# Changing a minibinder against a colicin D immunity domain protein

Target sequence: MIINEVLNSEEINFLEEHISNVNYNRELTSDEFEDFYSKVEDLYTLQGFDESYDLNDIGKAAEPIIDKLAKY

Starting binder sequence: QEEEEEEEEEDEEDKEELKTEIRIIAAKLQIIFAIIQEIMQKLADPEGKSPEEIRKLRRKLERLVFLFAKLNRQLFRLIRKLAQ

Modelled complex:
């Protein structure tokens, strides 16, 4: 799976701001993809909700990315 | 003997790593559970919410419950590994 073939430039720019050491243009192994996907899930759950448990800007950006990647 | 001592030292380092991973996952589960509880409360009192808002809340709940179950299984795998 190559992340840049699934996600658009805006989604990748967002992820680059929050997750390091990811190659978006190389074929990932299943283990590499699981590690990456887990980091996106962590971003969503740990940083994506405000004090009222509503989505903040991070959560709003991460949620559709999680949905796109869930089927791989 | 020297080989056995190195193996015992590696085992202790491995167990400390497991304990750290367990603590991190447990902390994540607490956070996710709190979010799940809030979404369930919003769904239990849906007054004033549109059908679309309710669908979005249900999808959030589904994602978080699935993630909770995944992390919970990982937690128990690590606990069993530590107990060996």
């Amino acid at each position: 799976m190559i992340i840049n073939e699934v996600l658009n430039s805006e989604e990748i720019n967002f992820l680059e701001e929050h997750i390091s050491n990811v190659n978006y243009n190389r074929e990932l192994t299943s283990d590499e993809f699981e590690d990456f996907y887990s980091k996106v899930e962590d971003l969503y759950t740990l940083q994506g909700f405000d004090e009222s448990y509503d989505l903040n800007d991070i959560g709003k950006a991460a949620e559709p990315i999680i949905d796109k990647l869930a089927k791989y | 003997q020297e080989e056995e001592e190195e193996e015992e030292e590696e085992d202790e380092e491995d167990k400390e790593e497991l304990k750290t991973e367990i603590r991190i996952i447990a902390a994540k589960l607490q956070i996710i559970f709190a979010i799940i509880q809030e979404i369930m409360q919003k769904l239990a009192d849906p007054e004033g919410k549109s059908p679309e808002e309710i669908r979005k809340l249900r999808r959030k709940l589904e994602r978080l419950v699935f993630l909770f179950a995944k992390l919970n299984r990982q937690l128990f795998r690590l606990i069993r590994k530590l107990a060996q």

The target is a colicin D immunity protein domain-containing protein from Companilactobacillus. Its site combines helical residues, including acidic Glu41, Asp42, Glu63 and Asp67 alongside Tyr44, Thr45 and Leu46, with a loop bearing Phe49, Ser52, Tyr53, Asp54 and Leu55. The 84-residue binder meets it with two helices.

All structures and binding effects here are computed, not measured. Each round changes the best design so far, initially the starting binder, and is compared with it.

## Round 1: Ile32→Phe

Q: Ile32, in the binder's first helix, rests against target Thr45. What does Ile32→Phe do?

A: Predicted affinity decreases sharply, and the complex cannot be modelled reliably. The ring may be too bulky here.

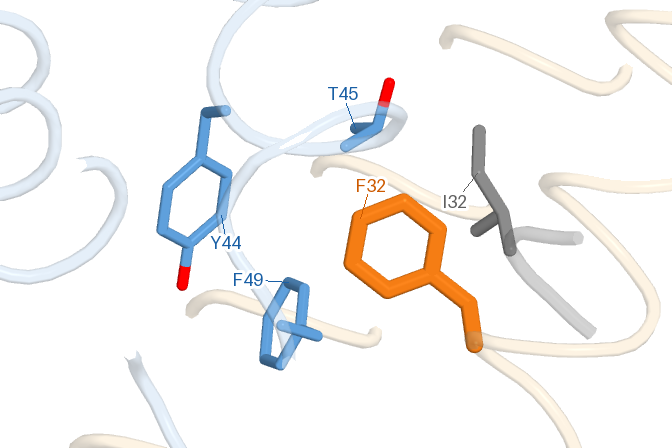
Ile32→Phe near target Tyr44, Thr45 and Phe49, with the old side chain gray, the new one orange and target residues blue. In every panel, a dashed line is a polar contact in that particular model; some don't hold up in repeat predictions, and the text doesn't count them.

## Round 2: Ile35→Met

Q: First-helix Ile35 nestles against target Phe49 and Tyr53. How does Ile35→Met fare?

A: There is a large decrease in predicted affinity, with no dependable placement of the binder. Flexible methionine may fit these rings less well than compact, branched isoleucine.

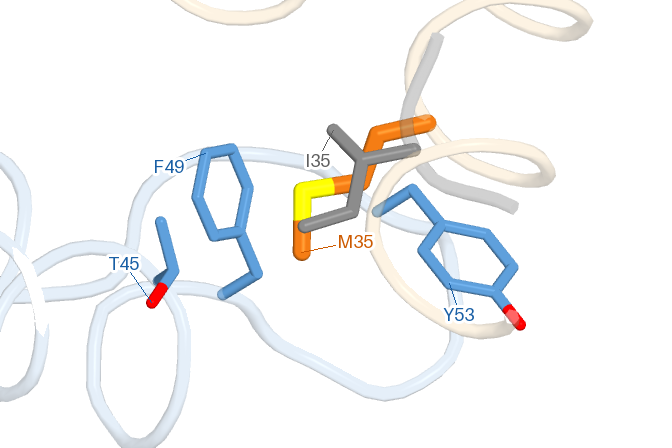
Ile35→Met beside target Thr45, Phe49 and Tyr53.

## Round 3: Glu38→Trp

Q: Glu38, in the first helix, leans on target Tyr53. What follows Glu38→Trp?

A: Predicted affinity decreases steeply. Tryptophan touches target Tyr53 and hydrogen-bonds to the Ser52 backbone, but binder Lys42 loses its salt bridge to target Asp54, and binder Lys28 its packing against target Asp42. Bulk probably disturbs the helix's seating.

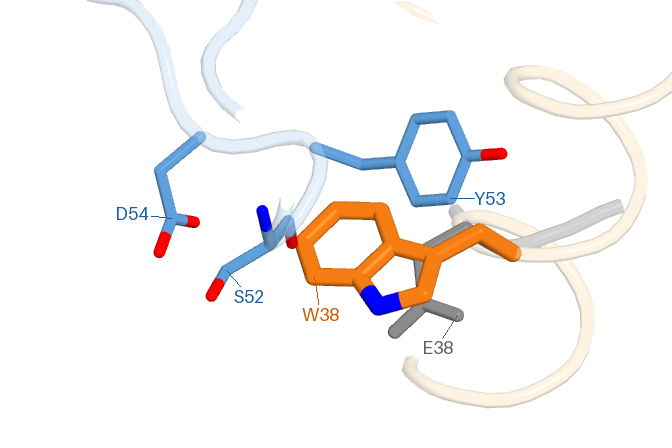
Glu38→Trp with target Ser52, Tyr53 and Asp54.

## Round 4: Lys70→Gln

Q: Lys70, in the second helix, forms a salt bridge with target Glu41. What about Lys70→Gln?

A: The predicted affinity decrease is large, and the binding arrangement becomes uncertain. Neutral glutamine cannot supply the charge pairing, a likely cause.

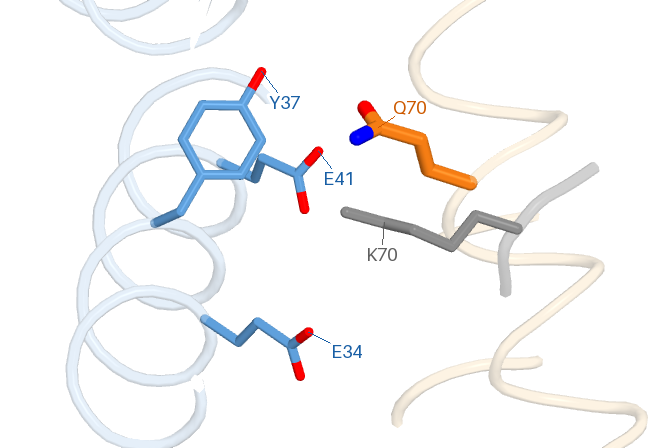
Lys70→Gln near target Glu34, Tyr37 and Glu41.

## Round 5: Lys28→Leu

Q: First-helix Lys28 lies against target Asp42 in a salt bridge. What does Lys28→Leu bring?

A: Predicted affinity decreases greatly. The binder docks differently, with leucine only grazing target Tyr53, suggesting that the charge pair helps position the helix.

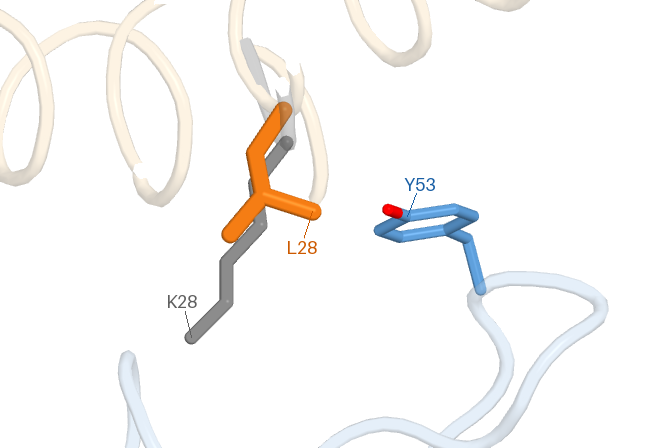
Lys28→Leu and target Tyr53, with the old binder laid onto the new pose.

## Round 6: Glu38→Pro

Q: Glu38 contacts target Tyr53. How does Glu38→Pro compare?

A: It gives a steep decrease in predicted affinity, although proline still meets target Tyr53 and binder Leu64 gains contact with target Phe49. The contacts do not explain this; proline, lacking a backbone NH, may strain the helix.

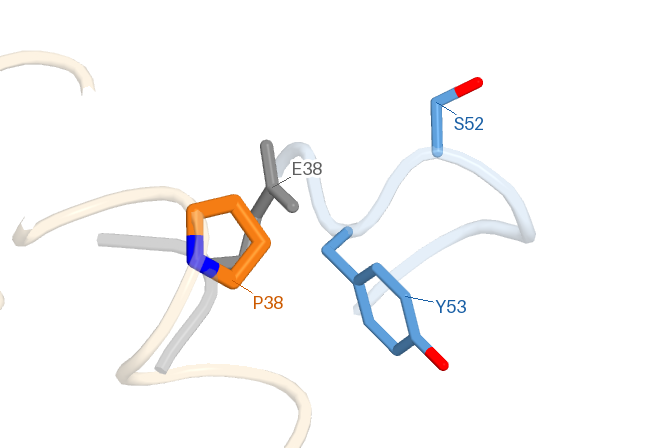
Glu38→Pro beside target Ser52 and Tyr53.

## Round 7: Ile32→Met and Lys60→Leu

Q: Ile32 touches target Thr45, while second-helix Lys60 lies along target Leu55 and Glu63. What happens with Ile32→Met and Lys60→Leu?

A: Predicted affinity decreases sharply. Methionine keeps the Thr45 contact, leucine moves to target Phe49, and binder Ala34 leaves target Tyr53. Removing positive charge near target Glu63 may hurt, but neither change is isolated.

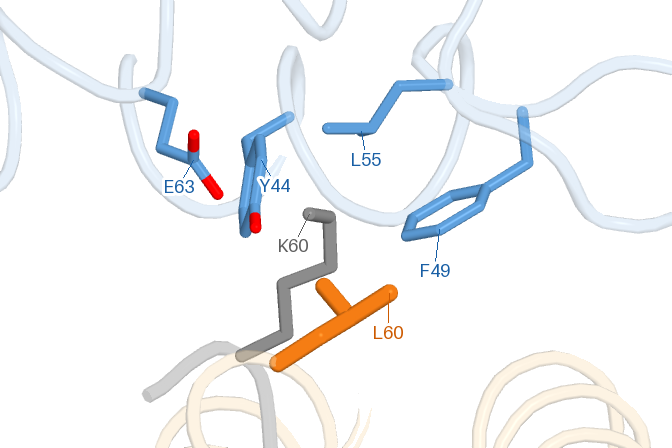
Lys60→Leu among target Tyr44, Phe49, Leu55 and Glu63.

## Round 8: Ile31→Leu and Leu64→Met

Q: First-helix Ile31 meets target Leu46; second-helix Leu64 only brushes target Tyr44, Thr45 and Phe49. What do Ile31→Leu and Leu64→Met do?

A: Together they cause a large predicted affinity decrease. The binder adopts another pose, with Leu31 lacking a lasting partner and Met64 against target Phe49 and Tyr53. Side-chain shape may matter, though either change could be responsible.

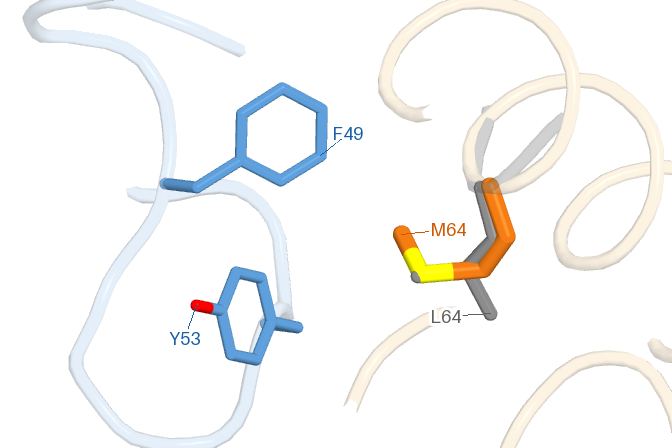
Leu64→Met with target Phe49 and Tyr53, the old binder laid onto the new pose.

## Round 9: Lys60→Ala and Leu64→His

Q: Lys60 contacts target Leu55 and Glu63, and Leu64 skims target Tyr44, Thr45 and Phe49. How do Lys60→Ala and Leu64→His fare?

A: Predicted affinity decreases greatly, and the binder shifts. Both new residues touch target Phe49, and histidine hydrogen-bonds to the target's Thr45 backbone. Binder Ile31, Ile32 and Ala34 lose their contacts, which probably outweighs the gains.

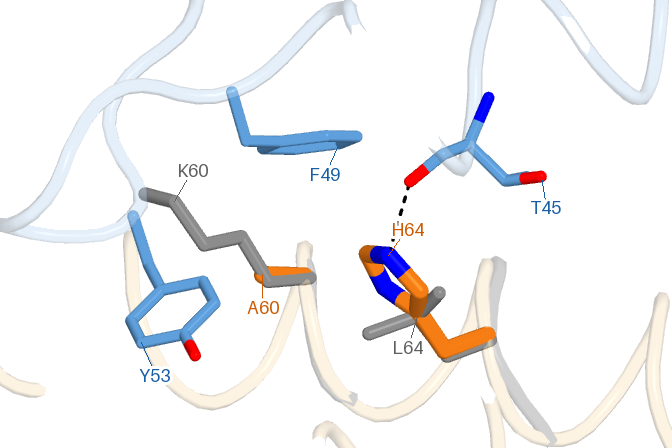
Lys60→Ala and Leu64→His near target Thr45, Phe49 and Tyr53, with the old binder laid onto the new pose.

## Round 10: Glu38→Gly

Q: Glu38 sits against target Tyr53. What is the effect of Glu38→Gly?

A: Predicted affinity increases, making this the best design so far. Glycine hardly contacts target Tyr53 and binder Ala34 loses touch with it, but binder Lys42 now lies against that ring and hydrogen-bonds to the target's Ser52 backbone. Removing an acidic side chain may ease the approach to this acidic loop, without tryptophan's bulk or proline's backbone constraint.

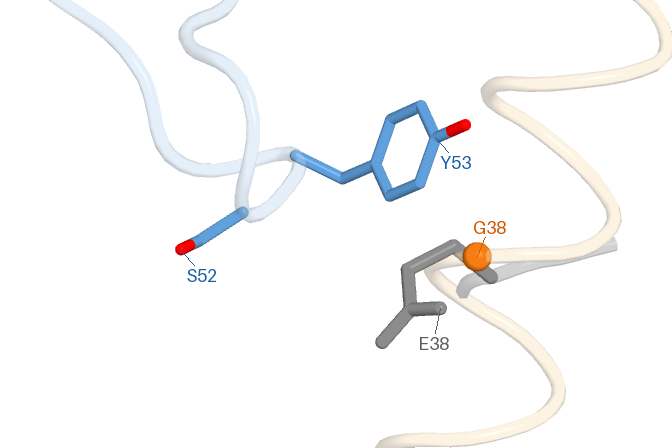
Glu38→Gly beside target Ser52 and Tyr53.

## Round 11: Glu62→Ile

Q: Second-helix Glu62 has no lasting target partner. What does Glu62→Ile do to the design carrying Gly38?

A: Predicted affinity is essentially unchanged, so the change is not kept. Isoleucine also stays clear of the target, although binder Arg63 gains packing and a hydrogen bond with target Tyr44.

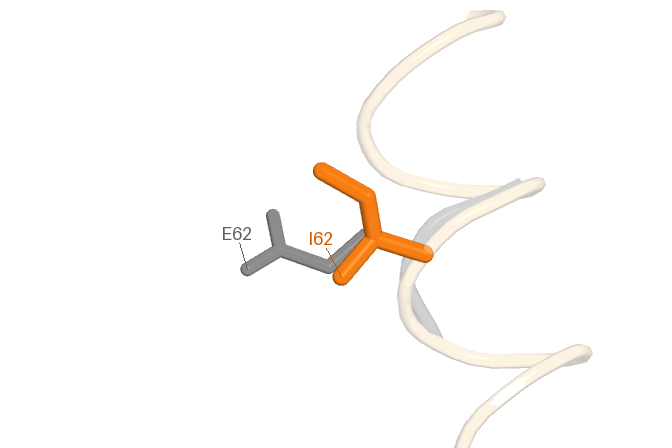
Glu62→Ile, with no target residue close enough to draw.

## Round 12: Arg63→Tyr and Leu67→Met

Q: In the second helix, Arg63 forms salt bridges with target Glu63 and Asp67, and Leu67 touches target Glu41. What follows Arg63→Tyr and Leu67→Met?

A: Predicted affinity decreases. Tyrosine hydrogen-bonds to target Glu41 and meets Tyr44 and Ile66, while methionine contacts target Glu41 and Thr45. These additions apparently cannot replace the salt bridges and binder Lys60's lost contact with target Glu63.

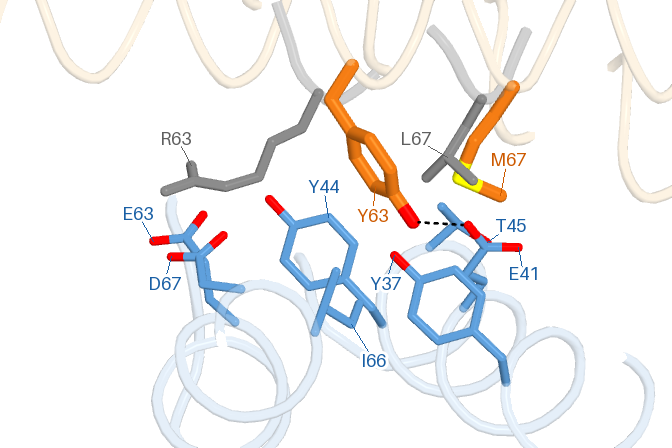
Arg63→Tyr and Leu67→Met among target Tyr37, Glu41, Tyr44, Thr45, Glu63, Ile66 and Asp67.

## Round 13: Ile35→Tyr and Arg63→Lys

Q: Ile35 lies against target Phe49 and Tyr53; Arg63 pairs with target Glu63 and Asp67. What about Ile35→Tyr with Arg63→Lys?

A: The decrease in predicted affinity is large, and no trustworthy complex emerges. Tyrosine may crowd the target's rings, or lysine may bridge the acids less well than arginine.

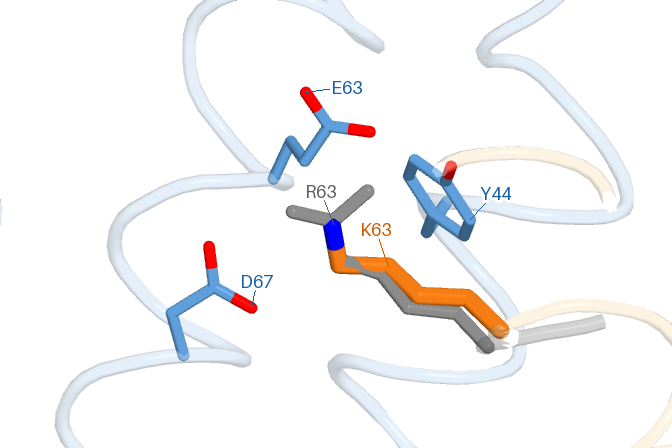
Arg63→Lys near target Tyr44, Glu63 and Asp67.

## Round 14: Lys60→Arg and Leu67→Ile

Q: Lys60 starts out against target Leu55 and Glu63, and Leu67 against target Glu41. How do Lys60→Arg and Leu67→Ile fare?

A: Predicted affinity increases, and both join Gly38 in the best design so far. Arginine lies along target Phe49 and Leu55 and forms a salt bridge with Glu63. Isoleucine contacts target Glu41, Tyr44 and Thr45. Better charge pairing and snugger packing may both contribute.

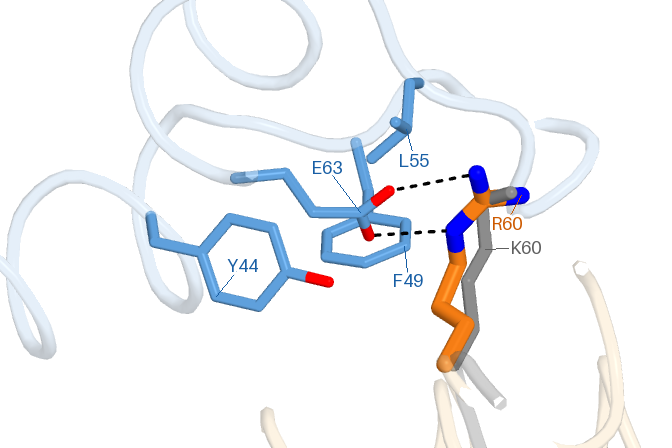
Lys60→Arg among target Tyr44, Phe49, Leu55 and Glu63.

## Round 15: Glu62→Ile

Q: Glu62 still lacks a steady target contact. What does Glu62→Ile do alongside Arg60 and Ile67?

A: Predicted affinity holds about level, and the change is set aside. Neither side chain engages the target, which probably explains the indifference.

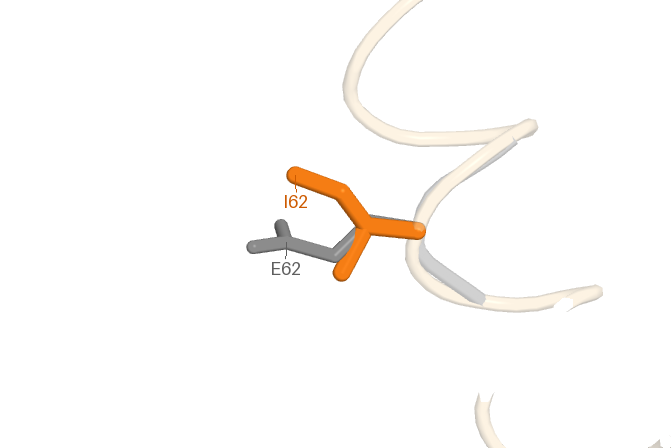
Glu62→Ile, too far from the target for any of its residues to be drawn.

## Round 16: Arg59→Phe and Leu64→Met

Q: Second-helix Arg59 has no regular target partner, while Leu64 now rests against target Tyr44 and Phe49. What do Arg59→Phe and Leu64→Met bring?

A: Predicted affinity stays much the same, and neither is kept. Phenylalanine finds no partner; methionine retains leucine's contacts and adds target Thr45, apparently filling a similar role.

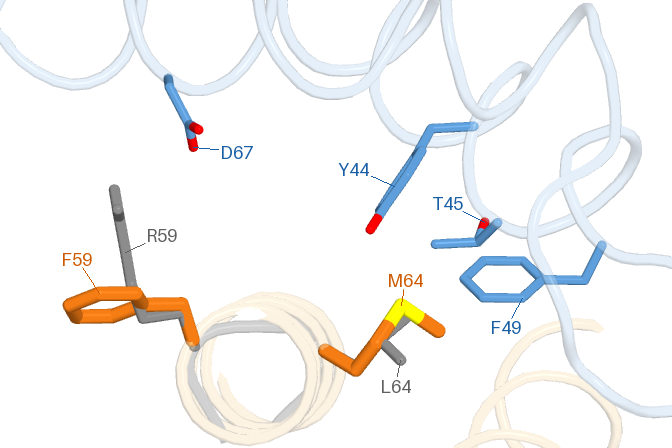
Leu64→Met and Arg59→Phe with target Tyr44, Thr45, Phe49 and Asp67.

## Round 17: Ile32→Phe

Q: Ile32 still touches target Thr45. How does Ile32→Phe fare in this background?

A: Predicted affinity decreases, less severely than in round 1. Phenylalanine keeps the Thr45 contact, so the contacts give no explanation; the ring may simply fit less well.

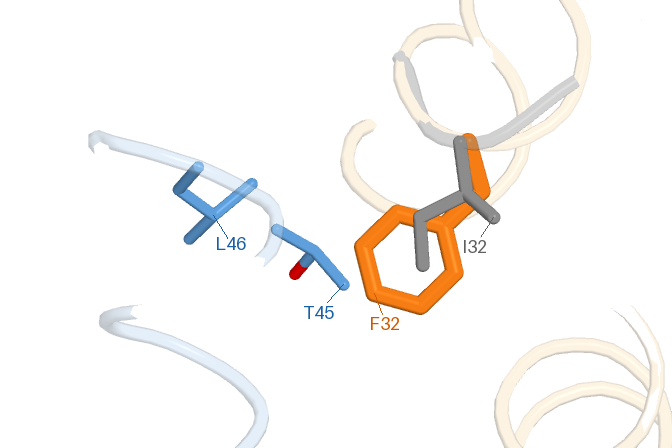
Ile32→Phe beside target Thr45 and Leu46.

## The resulting design

The best design overall carries Glu38→Gly, Lys60→Arg and Leu67→Ile. Its predicted affinity is far above the starting binder's, and its interface is modelled with confidence.

Final binder sequence: QEEEEEEEEEDEEDKEELKTEIRIIAAKLQIIFAIIQGIMQKLADPEGKSPEEIRKLRRRLERLVFIFAKLNRQLFRLIRKLAQ

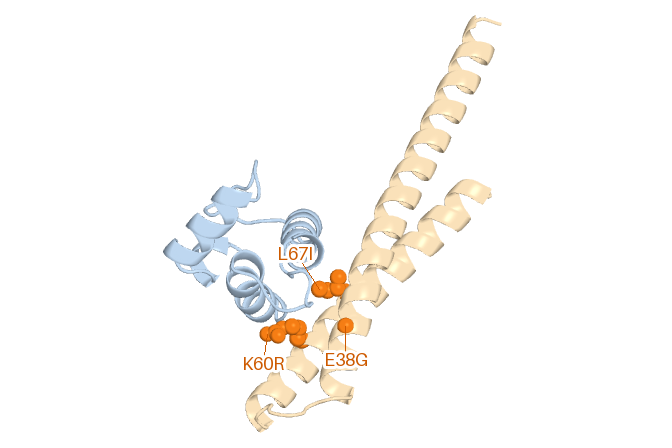
The whole final complex, with the target pale blue, the binder pale orange and side chains that differ from the start as orange spheres.

## What this target wants

The predictions favor positive side chains facing the target's acids: binder Lys28 at Asp42, Lys42 at Asp54, Arg60 at Glu63, Arg63 at Glu63 and Asp67, and Lys70 at Glu41.

Between these, they favor aliphatic packing: binder Ile31 at target Leu46, Ile32 at Thr45, Ala34 at Tyr53, Ile35 at Phe49 and Tyr53, Leu64 at Tyr44 and Phe49, and Ile67 at Glu41, Tyr44 and Thr45. Glycine suits binder position 38, while positions 59 and 62 appear tolerant.

They argue against neutralizing the interface's positive residues, replacing binder Ile35, and placing phenylalanine at 32 or tryptophan or proline at 38.